The target is a lysozyme inhibitor LprI family protein from Collimonas sp.

Target sequence: MFKVGVAVVIAVLFFHANSFADDGKSFTKQFYICEKKADAVTPEILDCVSQEFTKQDVRLNKAYRDLLSKLPQEKAEELRKVQRAWLGYVQAKCSFLYDGHELSGQEDRVAANYCSIQERAERATDLELLSNRF

Starting nanobody, numbered sequentially along its chain: EVQLVESGGGLVQAGGSLRLFCAASGFTVSDNTIAWLRQAPGKRREWVALIDSLGLTAYADSVKDRFTISRDNAKNTVSLQMNSLKPEDTAIYFCARKVAFDYDLWGQGTQVTVSS

Here is the predicted structure of the unmutated complex.
Amino acid sequence: MFKVGVAVVIAVLFFHANSFADDGKSFTKQFYICEKKADAVTPEILDCVSQEFTKQDVRLNKAYRDLLSKLPQEKAEELRKVQRAWLGYVQAKCSFLYDGHELSGQEDRVAANYCSIQERAERATDLELLSNRF
Amino acid sequence: EVQLVESGGGLVQAGGSLRLFCAASGFTVSDNTIAWLRQAPGKRREWVALIDSLGLTAYADSVKDRFTISRDNAKNTVSLQMNSLKPEDTAIYFCARKVAFDYDLWGQGTQVTVSS
Repeated sequence: MFKVGVAVVIAVLFFHANSFADDGKSFTKQFYICEKKADAVTPEILDCVSQEFTKQDVRLNKAYRDLLSKLPQEKAEELRKVQRAWLGYVQAKCSFLYDGHELSGQEDRVAANYCSIQERAERATDLELLSNRF
Repeated sequence: EVQLVESGGGLVQAGGSLRLFCAASGFTVSDNTIAWLRQAPGKRREWVALIDSLGLTAYADSVKDRFTISRDNAKNTVSLQMNSLKPEDTAIYFCARKVAFDYDLWGQGTQVTVSS
């Protein structure tokens, strides 16, 4: 039985996730507190990610709507097209990380979920910065 | 009480069309990402389409240009219009609420059977 291998794989994922956390406060303080408390336990990490996703999705939606409200109709439609393309890209990218390998399925699941919150946080920042120019 | 309920499944000939519905209760579909997934016999469940809280949509390559996901905020429902159906589309279809890259709420599923 390869129970030890699963534990090692989980520890590698947390090390990689911590590298993202060290790149200048991409997520809320509550997320990092939650992640530390989870202590490499995959279901608890995924719960932390779920909570952070909700916050980053609300943030992204607000940034998008605020920017749309500042744009003339033609530019607003262009932004809608860009955002649709962005959503398709994120779905494809994060799905690529969730490849469903039998021995590393939990690792892939964590990576894909982390991908989802990272992409949303970065996009929200982009839209917030653009909104400030109008 | 939070739930999703699918309806509209059935038997249809290849080349035909079918429309599935997903009714939500206990939460608002327009505040969430709702996805359709399907599972054919002996195969893993696969993602089909999604509509996010902004109304933006994305599709799996296998159904792109044949299937359309849409949302009715007044009825609190999401639907999947399936055109040009193929026997390969035969599956149990589920709607689910997506949070990040996980699904935290599932409907019971509705059977779609496409005969040649």

Every structure and every effect on binding described here comes from computation, not from measurement.

Problem: The binder's Leu50 lies against target Leu87 and Gln91, Ser53 hydrogen-bonds to target Asn61, Leu54 meets target Asn61 and Tyr64, and Ala100 touches target Phe53. What do Leu50→Phe, Ser53→Thr, Leu54→Ile and Ala100→Lys do together?

Solution: The modelled interaction gets weaker, so the starting design remains the running best. The mutant has no reliable pose. The larger phenylalanine or lysine may crowd the target's helices, but neither can be singled out.

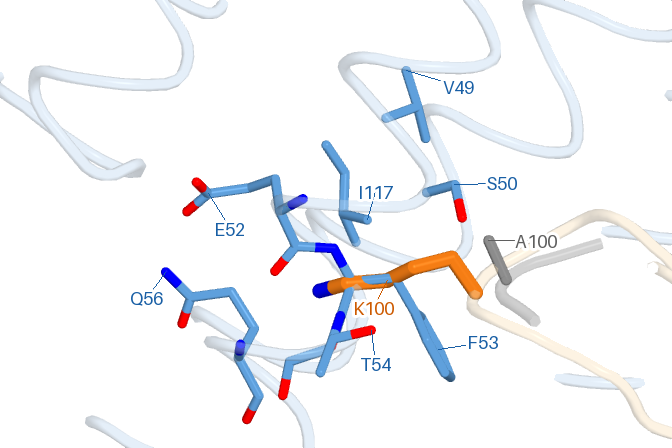
Ala100→Lys overlaid on the earlier pose, with the old side chain gray, the new one orange, and target residues including Ser50 and Phe53 blue. Each close-up shows one of several predicted models, with close polar atoms joined by dashes; only those that persist from model to model count as bonds in the text.

Problem: In the binder's CDR3 loop, Ala100 touches target Phe53, while Phe101 sits among target Gln91, Cys94, Ser95, Tyr98, Ala112 and Asn113. How do Ala100→Val and Phe101→Leu fare?

Solution: They weaken the modelled interaction. The new contacts are uncertain, though valine's branch may need more room than position 100 offers.

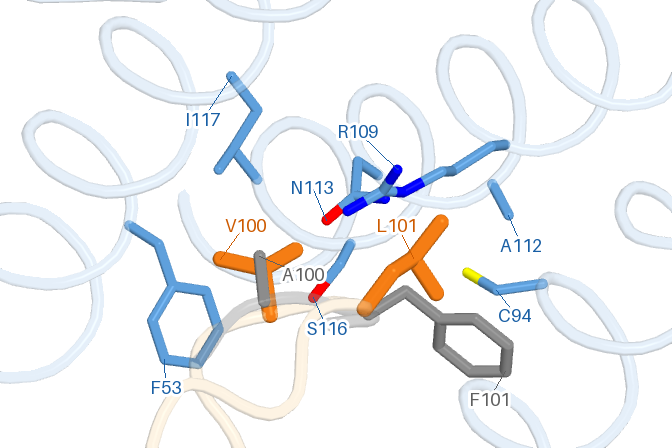
Phe101→Leu and Ala100→Val overlaid on the earlier pose, near target Phe53, Ala112 and Asn113.

Problem: In CDR2, Leu54 rests against target Asn61 and Tyr64, and Thr57 only grazes target Leu87. What follows from Leu54→Ile and Thr57→Tyr?

Solution: The modelled interaction gets stronger, and this mutant becomes the running best. Ile54 keeps the same partners and Tyr57 lies against target Arg84, although binder Asp52 eases away from target Leu87. An aromatic ring suits arginine's long, flat-tipped side chain and may explain the gain, but neither mutation is tested alone.

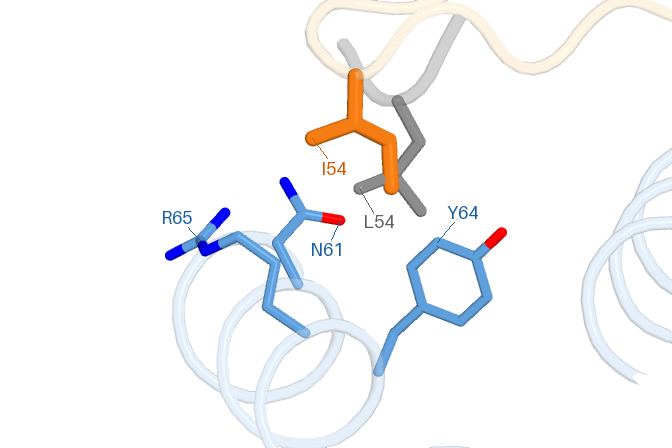
Leu54→Ile with target Asn61, Tyr64 and Arg65.

Problem: Binder Leu56 contacts target Gln83 and Arg84, and Ala100 contacts target Phe53. What is the effect of Leu56→Phe with Ala100→Lys?

Solution: The modelled interaction becomes much weaker. The mutant cannot be placed with confidence; both side chains grow, so crowding is one possible cause.

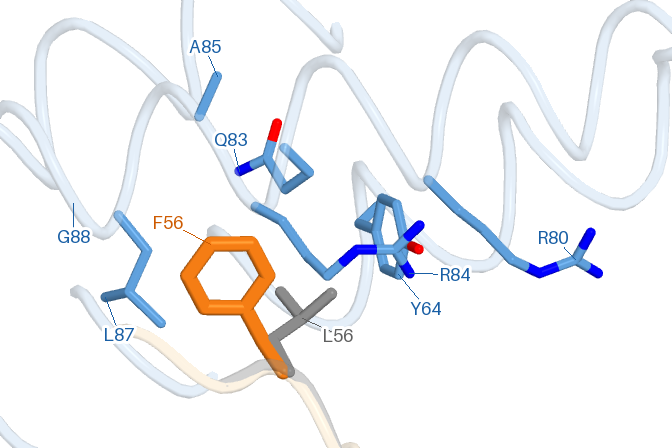
Leu56→Phe overlaid on the earlier pose, near target Tyr64, Gln83 and Arg84.

Problem: A mutant combines Leu56→Gln, Ala58→Phe, Lys98→Leu and Ala100→Ser. Leu56 meets target Gln83 and Arg84, Ala58 touches target Leu87, Lys98 hydrogen-bonds to target Gln91, and Ala100 touches target Phe53. What happens?

Solution: The result is a far weaker modelled interaction, with no dependable pose. A ring may not fit where Ala58 meets the target, though the other mutations could matter as much.

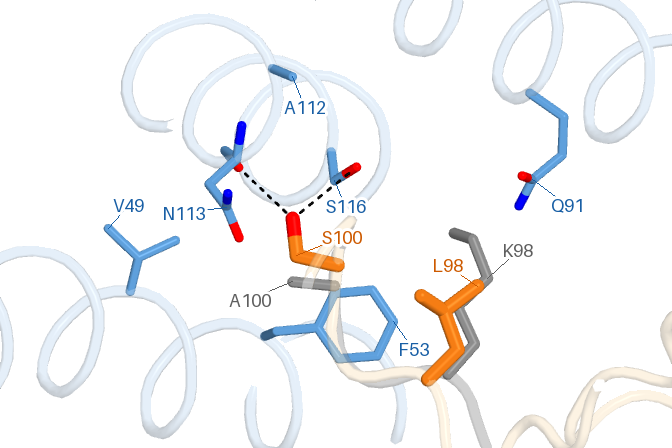
Ala100→Ser and Lys98→Leu near target Phe53, Gln91 and Asn113.

Problem: Binder Asp52 brushes target Leu87, while Asp102 forms a salt bridge with target Arg109 and a hydrogen bond with target Asn113. What comes of Asp52→Tyr and Asp102→Tyr?

Solution: The modelled interaction weakens sharply. Where the tyrosines sit is unclear, but a neutral ring cannot replace the charge pairing with target Arg109, which is a likely cost.

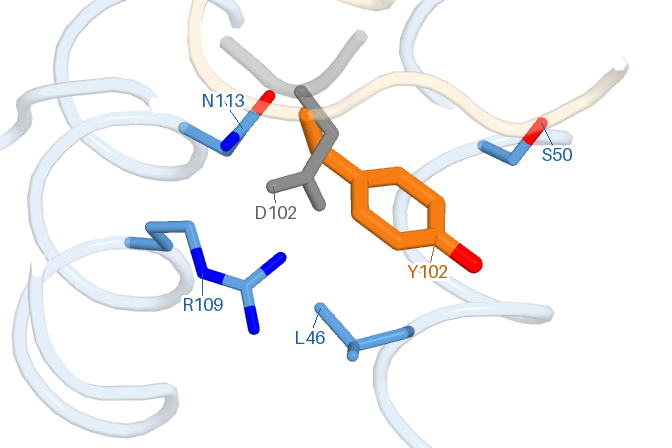
Asp102→Tyr with target Leu46, Ser50, Arg109 and Asn113.

Problem: Consider Leu50→Asn, Asp52→Leu, Lys98→Val and Ala100→Tyr. Leu50 contacts target Leu87 and Gln91, Asp52 skims that same leucine, Lys98 hydrogen-bonds to that glutamine, and Ala100 meets target Phe53. Which way does the prediction move?

Solution: The modelled interaction is much weaker, and no clear pose emerges. Polar asparagine may be a poor partner for the target's leucine, and tyrosine may be too large for position 100.

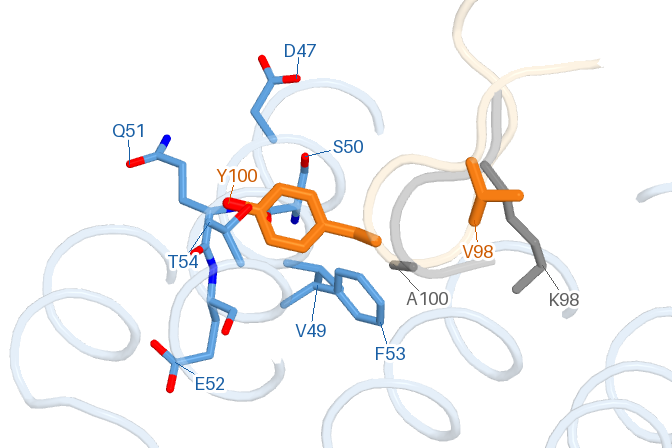
Ala100→Tyr and Lys98→Val overlaid on the earlier pose, near target Val49, Ser50 and Phe53.

Problem: Binder Leu56 touches target Gln83 and Arg84, Ala100 meets target Phe53, Phe101 fills the patch around target Cys94 and Ala112, and Asp102 pairs with target Arg109. How do Leu56→Phe, Ala100→Glu, Phe101→Tyr and Asp102→Glu perform?

Solution: Together they greatly weaken the modelled interaction. The contacts are unresolved, but every mutation adds size, and even chemically conservative changes can disturb a close fit.

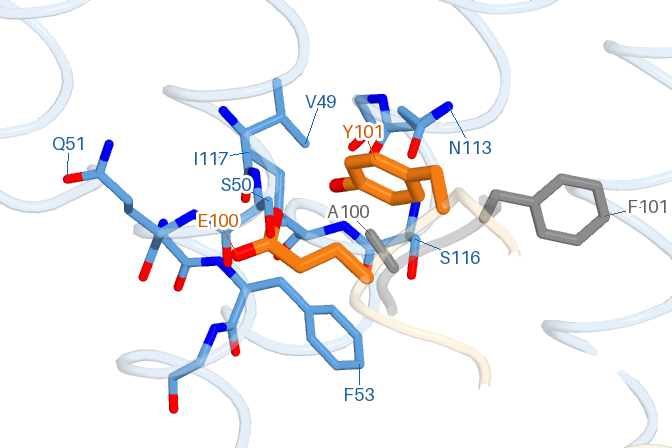
Phe101→Tyr and Ala100→Glu overlaid on the earlier pose, near target Phe53, Asn113 and Ser116.

Problem: Binder Ile54 sits against target Asn61 and Tyr64, and Ala100 against target Phe53. What do Ile54→Tyr and Ala100→Phe bring?

Solution: The modelled interaction gets far weaker, and the binder's placement is uncertain. Aromatic neighbors can stack only when space and orientation allow, which may not be the case here.

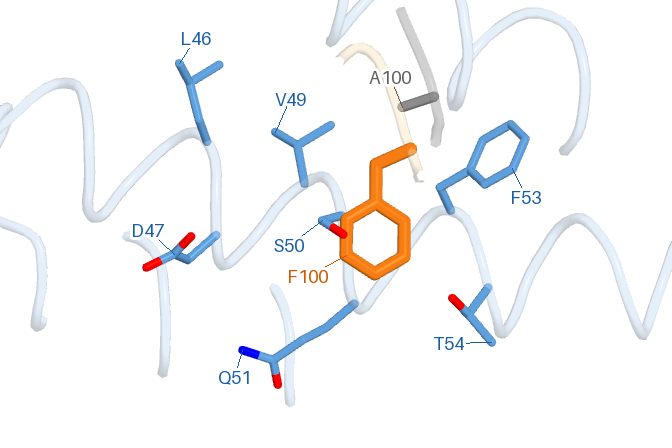
Ala100→Phe overlaid on the earlier pose, near target Val49, Ser50 and Phe53.

Problem: Binder Ala100 touches target Phe53, and Phe101 spreads across the patch containing target Cys94, Tyr98 and Ala112. What happens with Ala100→Phe and Phe101→Asp?

Solution: A much weaker modelled interaction results. Without a trustworthy pose, plausible causes are bulk at position 100 and the cost of taking a charged aspartate out of water at 101.

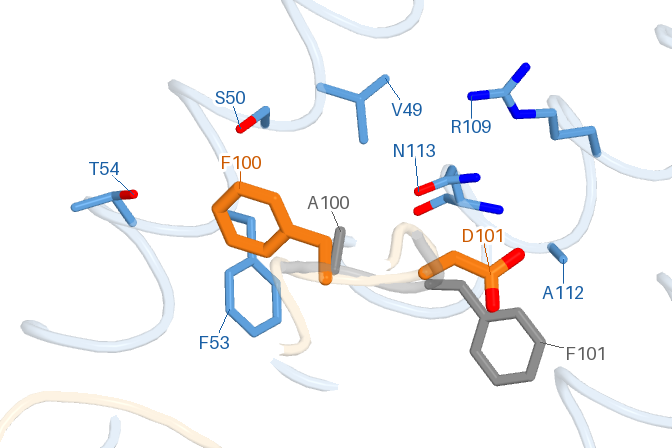
Phe101→Asp and Ala100→Phe overlaid on the earlier pose, near target Phe53, Arg109 and Asn113.

Problem: Binder Leu56 lies along target Gln83 and Arg84, while Asp102 bonds with target Arg109 and Asn113. How does a mutant with Leu56→Tyr and Asp102→Glu compare?

Solution: Its modelled interaction is far weaker, and its contacts cannot be assigned reliably. Glutamate keeps the charge but may reach too far for aspartate's partners; the tyrosine could also be responsible.

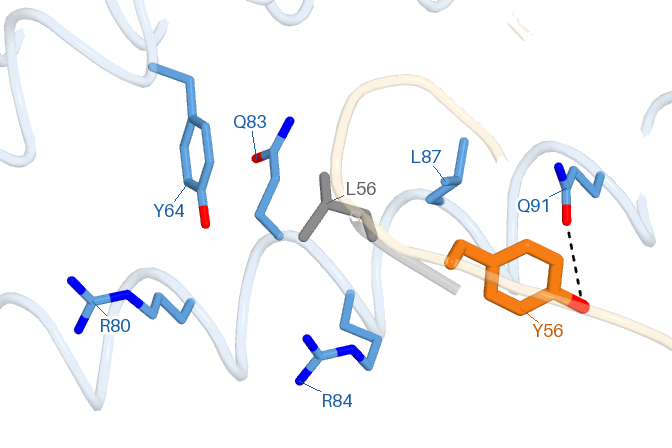
Leu56→Tyr near target Tyr64, Gln83 and Arg84.

Problem: Binder Ser53 lightly touches target Asp57 and Asn61, Leu56 meets target Gln83 and Arg84, Phe101 covers the area around target Ala112, and Asp102 bonds with target Arg109 and Asn113. What results from Ser53→Val, Leu56→Gln, Phe101→Ile and Asp102→Gly?

Solution: The modelled interaction weakens greatly. The pose is in doubt, but glycine has no side chain to form the salt bridge, a probable part of the loss.

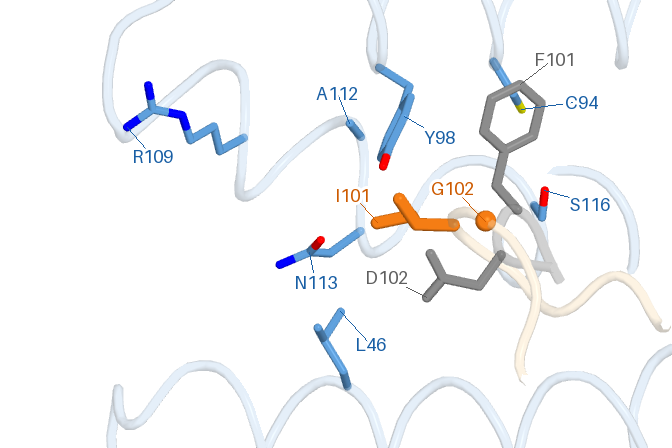
Phe101→Ile and Asp102→Gly near target Tyr98, Arg109 and Asn113.

Problem: Leu56→Ile and Phe101→Ile keep both positions hydrophobic. Leu56 contacts target Gln83 and Arg84, and Phe101 lies by target Cys94, Tyr98 and Ala112. What is the outcome?

Solution: The modelled interaction turns much weaker, with no settled pose. Isoleucine branches right beside the backbone, so shape may matter more than hydrophobicity at one or both sites.

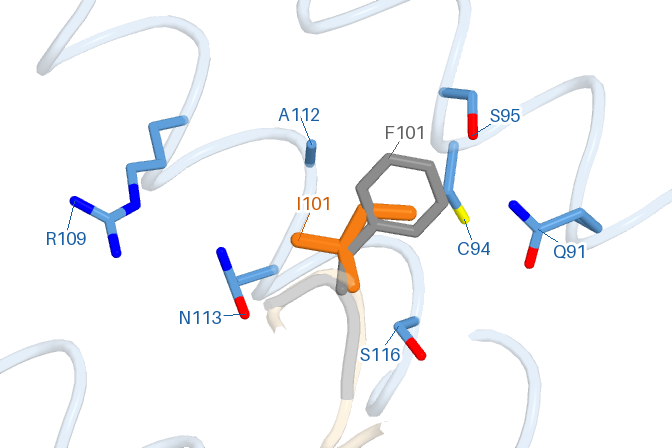
Phe101→Ile near target Cys94, Ala112 and Asn113.

Problem: Binder Leu50 touches target Leu87 and Gln91. Phe101 contacts target Gln91, Cys94, Ser95, Tyr98, Ala112 and Asn113, with a backbone hydrogen bond to that asparagine. What do Leu50→Val and Phe101→Ala do?

Solution: The modelled interaction gets much stronger, and both mutations join the running best. Val50 retains target Gln91, while Ala101 retains target Ala112, Asn113 and the backbone bond. Elsewhere, binder Trp47 reaches target Ala92, Leu56 reaches target Tyr64, and Asp102 gains a hydrogen bond to target Tyr98. The smaller side chains may let the whole binder seat better, though their separate contributions are unknown. A residue with extensive contacts is not necessarily the best fit.

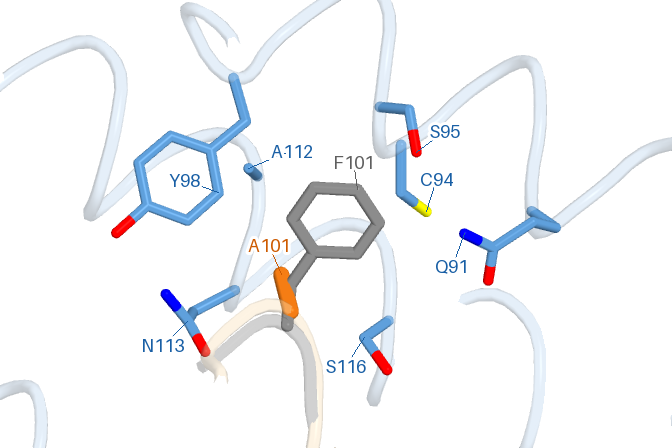
Phe101→Ala near target Cys94, Tyr98, Ala112 and Asn113.

Problem: Binder Val50 touches target Gln91, Ile54 meets target Asn61 and Tyr64, Tyr57 lies on target Arg84, and Ala101 meets target Ala112 and Asn113. How do Val50→Leu, Ile54→Leu, Tyr57→Thr and Ala101→Val fare?

Solution: They leave the modelled interaction far weaker and the pose uncertain. This mutant is simply the starting design with valine at 101, so it probably gives up earlier gains, and valine's branch may add a penalty.

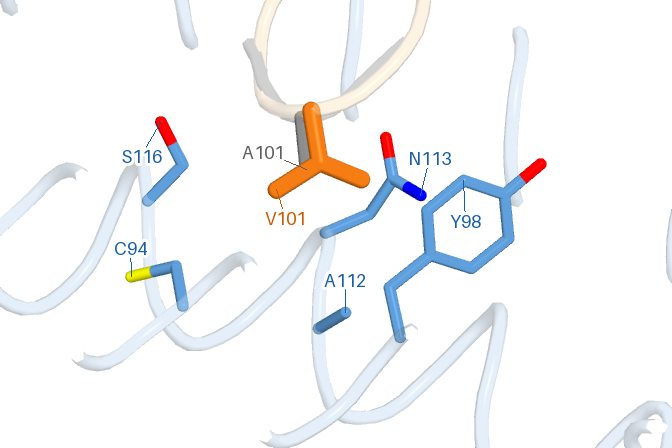
Ala101→Val near target Tyr98, Ala112 and Asn113.

Problem: Binder Leu56 now rests on target Tyr64 and Gln83, and Ala101 on target Ala112 and Asn113. What follows from Leu56→His and Ala101→Tyr?

Solution: The modelled interaction becomes much weaker. No reliable contacts are available, but returning a ring to position 101 may undo the fit that alanine seems to allow.

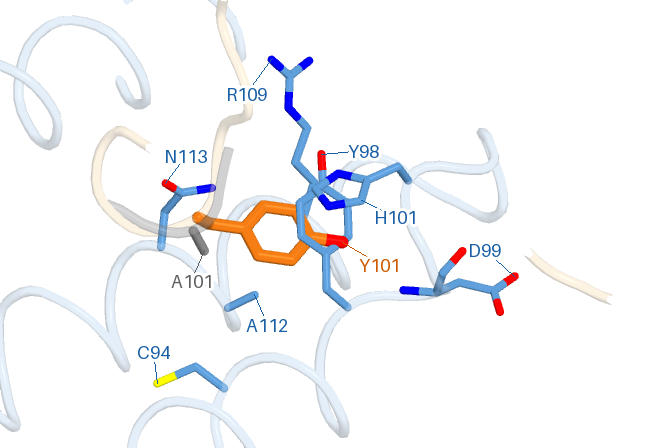
Ala101→Tyr overlaid on the earlier pose, near target Tyr98, Arg109 and Ala112.

Problem: Binder Asp31, in CDR1, has no consistent target contact. Leu56 meets target Tyr64 and Gln83, Lys98 now only grazes target Gln91, and Ala100 touches target Phe53. What is the effect of Asp31→Asn, Leu56→Glu, Lys98→Ser and Ala100→Gly?

Solution: The modelled interaction strengthens, and the running best takes on all four mutations. Glu56 lies against target Tyr64 and Arg84, hydrogen-bonding to the first and forming a salt bridge with the second. Asn31 still has no steady partner, Ser98 skims target Phe53, and Gly100 lightly touches target Phe53, Asn113 and Ser116. Binder Val50 and Asp52 now rest on target Leu87, and Ser53 hydrogen-bonds to target Asp57. Glutamate's match to a hydroxyl and a positive charge plausibly helps, as may a trimmer CDR3, but the credit belongs to the set.

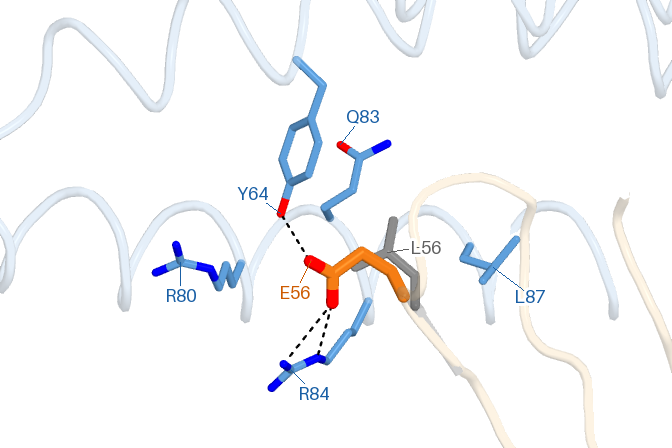
Leu56→Glu near target Tyr64, Gln83 and Arg84.

Problem: Binder Gly100 brushes target Phe53, Asn113 and Ser116, while Ala101 contacts target Ala112 and Asn113, with a backbone hydrogen bond to the latter. What comes of Gly100→Ile and Ala101→Thr?

Solution: The modelled interaction gets far weaker, and neither mutation is kept. Ile100 reaches target Val49, and Thr101 contacts target Tyr98, Ala112 and Asn113, hydrogen-bonding to the asparagine. However, binder Asp102 loses its packing against target Arg109 and its hydrogen bonds to target Asn113. The added bulk seems to make local contacts by displacing a more valuable neighbor.

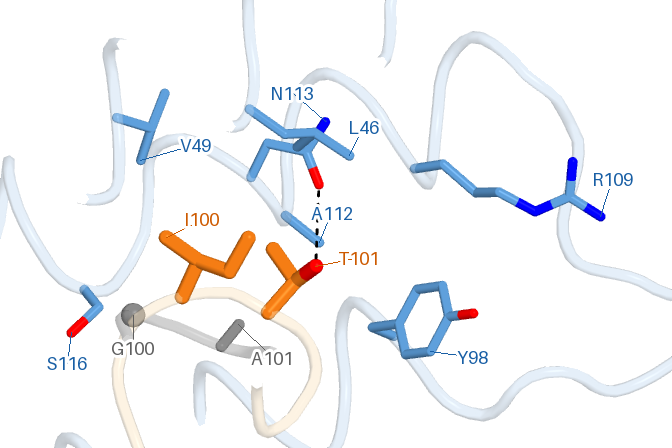
Ala101→Thr and Gly100→Ile near target Val49, Tyr98, Arg109 and Asn113.

The best design overall carries Asp31→Asn, Leu50→Val, Leu54→Ile, Leu56→Glu, Thr57→Tyr, Lys98→Ser, Ala100→Gly and Phe101→Ala. Its modelled interaction is much stronger than the starting design's, and its interface is confidently predicted.

Final sequence: EVQLVESGGGLVQAGGSLRLFCAASGFTVSNNTIAWLRQAPGKRREWVAVIDSIGEYAYADSVKDRFTISRDNAKNTVSLQMNSLKPEDTAIYFCARSVGADYDLWGQGTQVTVSS

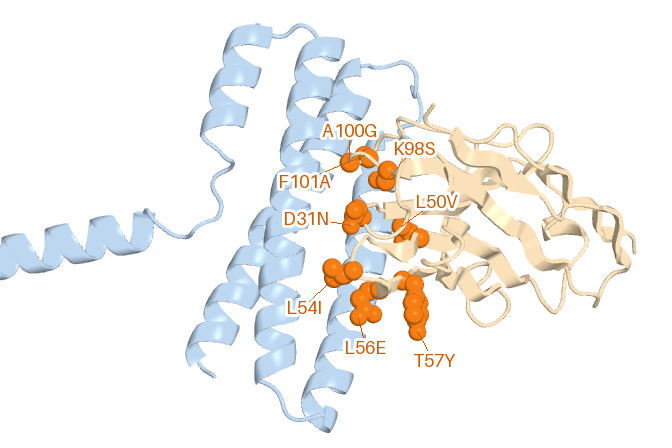
The final complex, with the target pale blue, the binder pale orange, and side chains that differ from the start as orange spheres.

Against this largely helical site, the predictions favor a compact CDR3, with glycine or alanine at 100 and alanine at 101. These appear to leave Asp102 well placed to pair with target Arg109 and hydrogen-bond to target Tyr98 and Asn113, while binder Tyr103 hydrogen-bonds to target Gln91.

In CDR2, they favor modest hydrophobic side chains: Val50 and Ala58 against target Leu87, and Ile54 against target Asn61 and Tyr64. Around these, Ser53 offers hydrogen bonds to target Asp57 and Asn61, acidic Glu56 engages target Tyr64 and Arg84, and aromatic Tyr57 lies against the same arginine. The unchanged framework also contributes, with Trp47 on target Gln91 and Ala92, and Arg44 meeting target His101 and the backbone of target Asp99.

The predictions disfavor anything larger than alanine at binder positions 100 and 101, rings at 56, and replacement of Asp102. Each of these preferences is inferred from mutants that carry several mutations at once.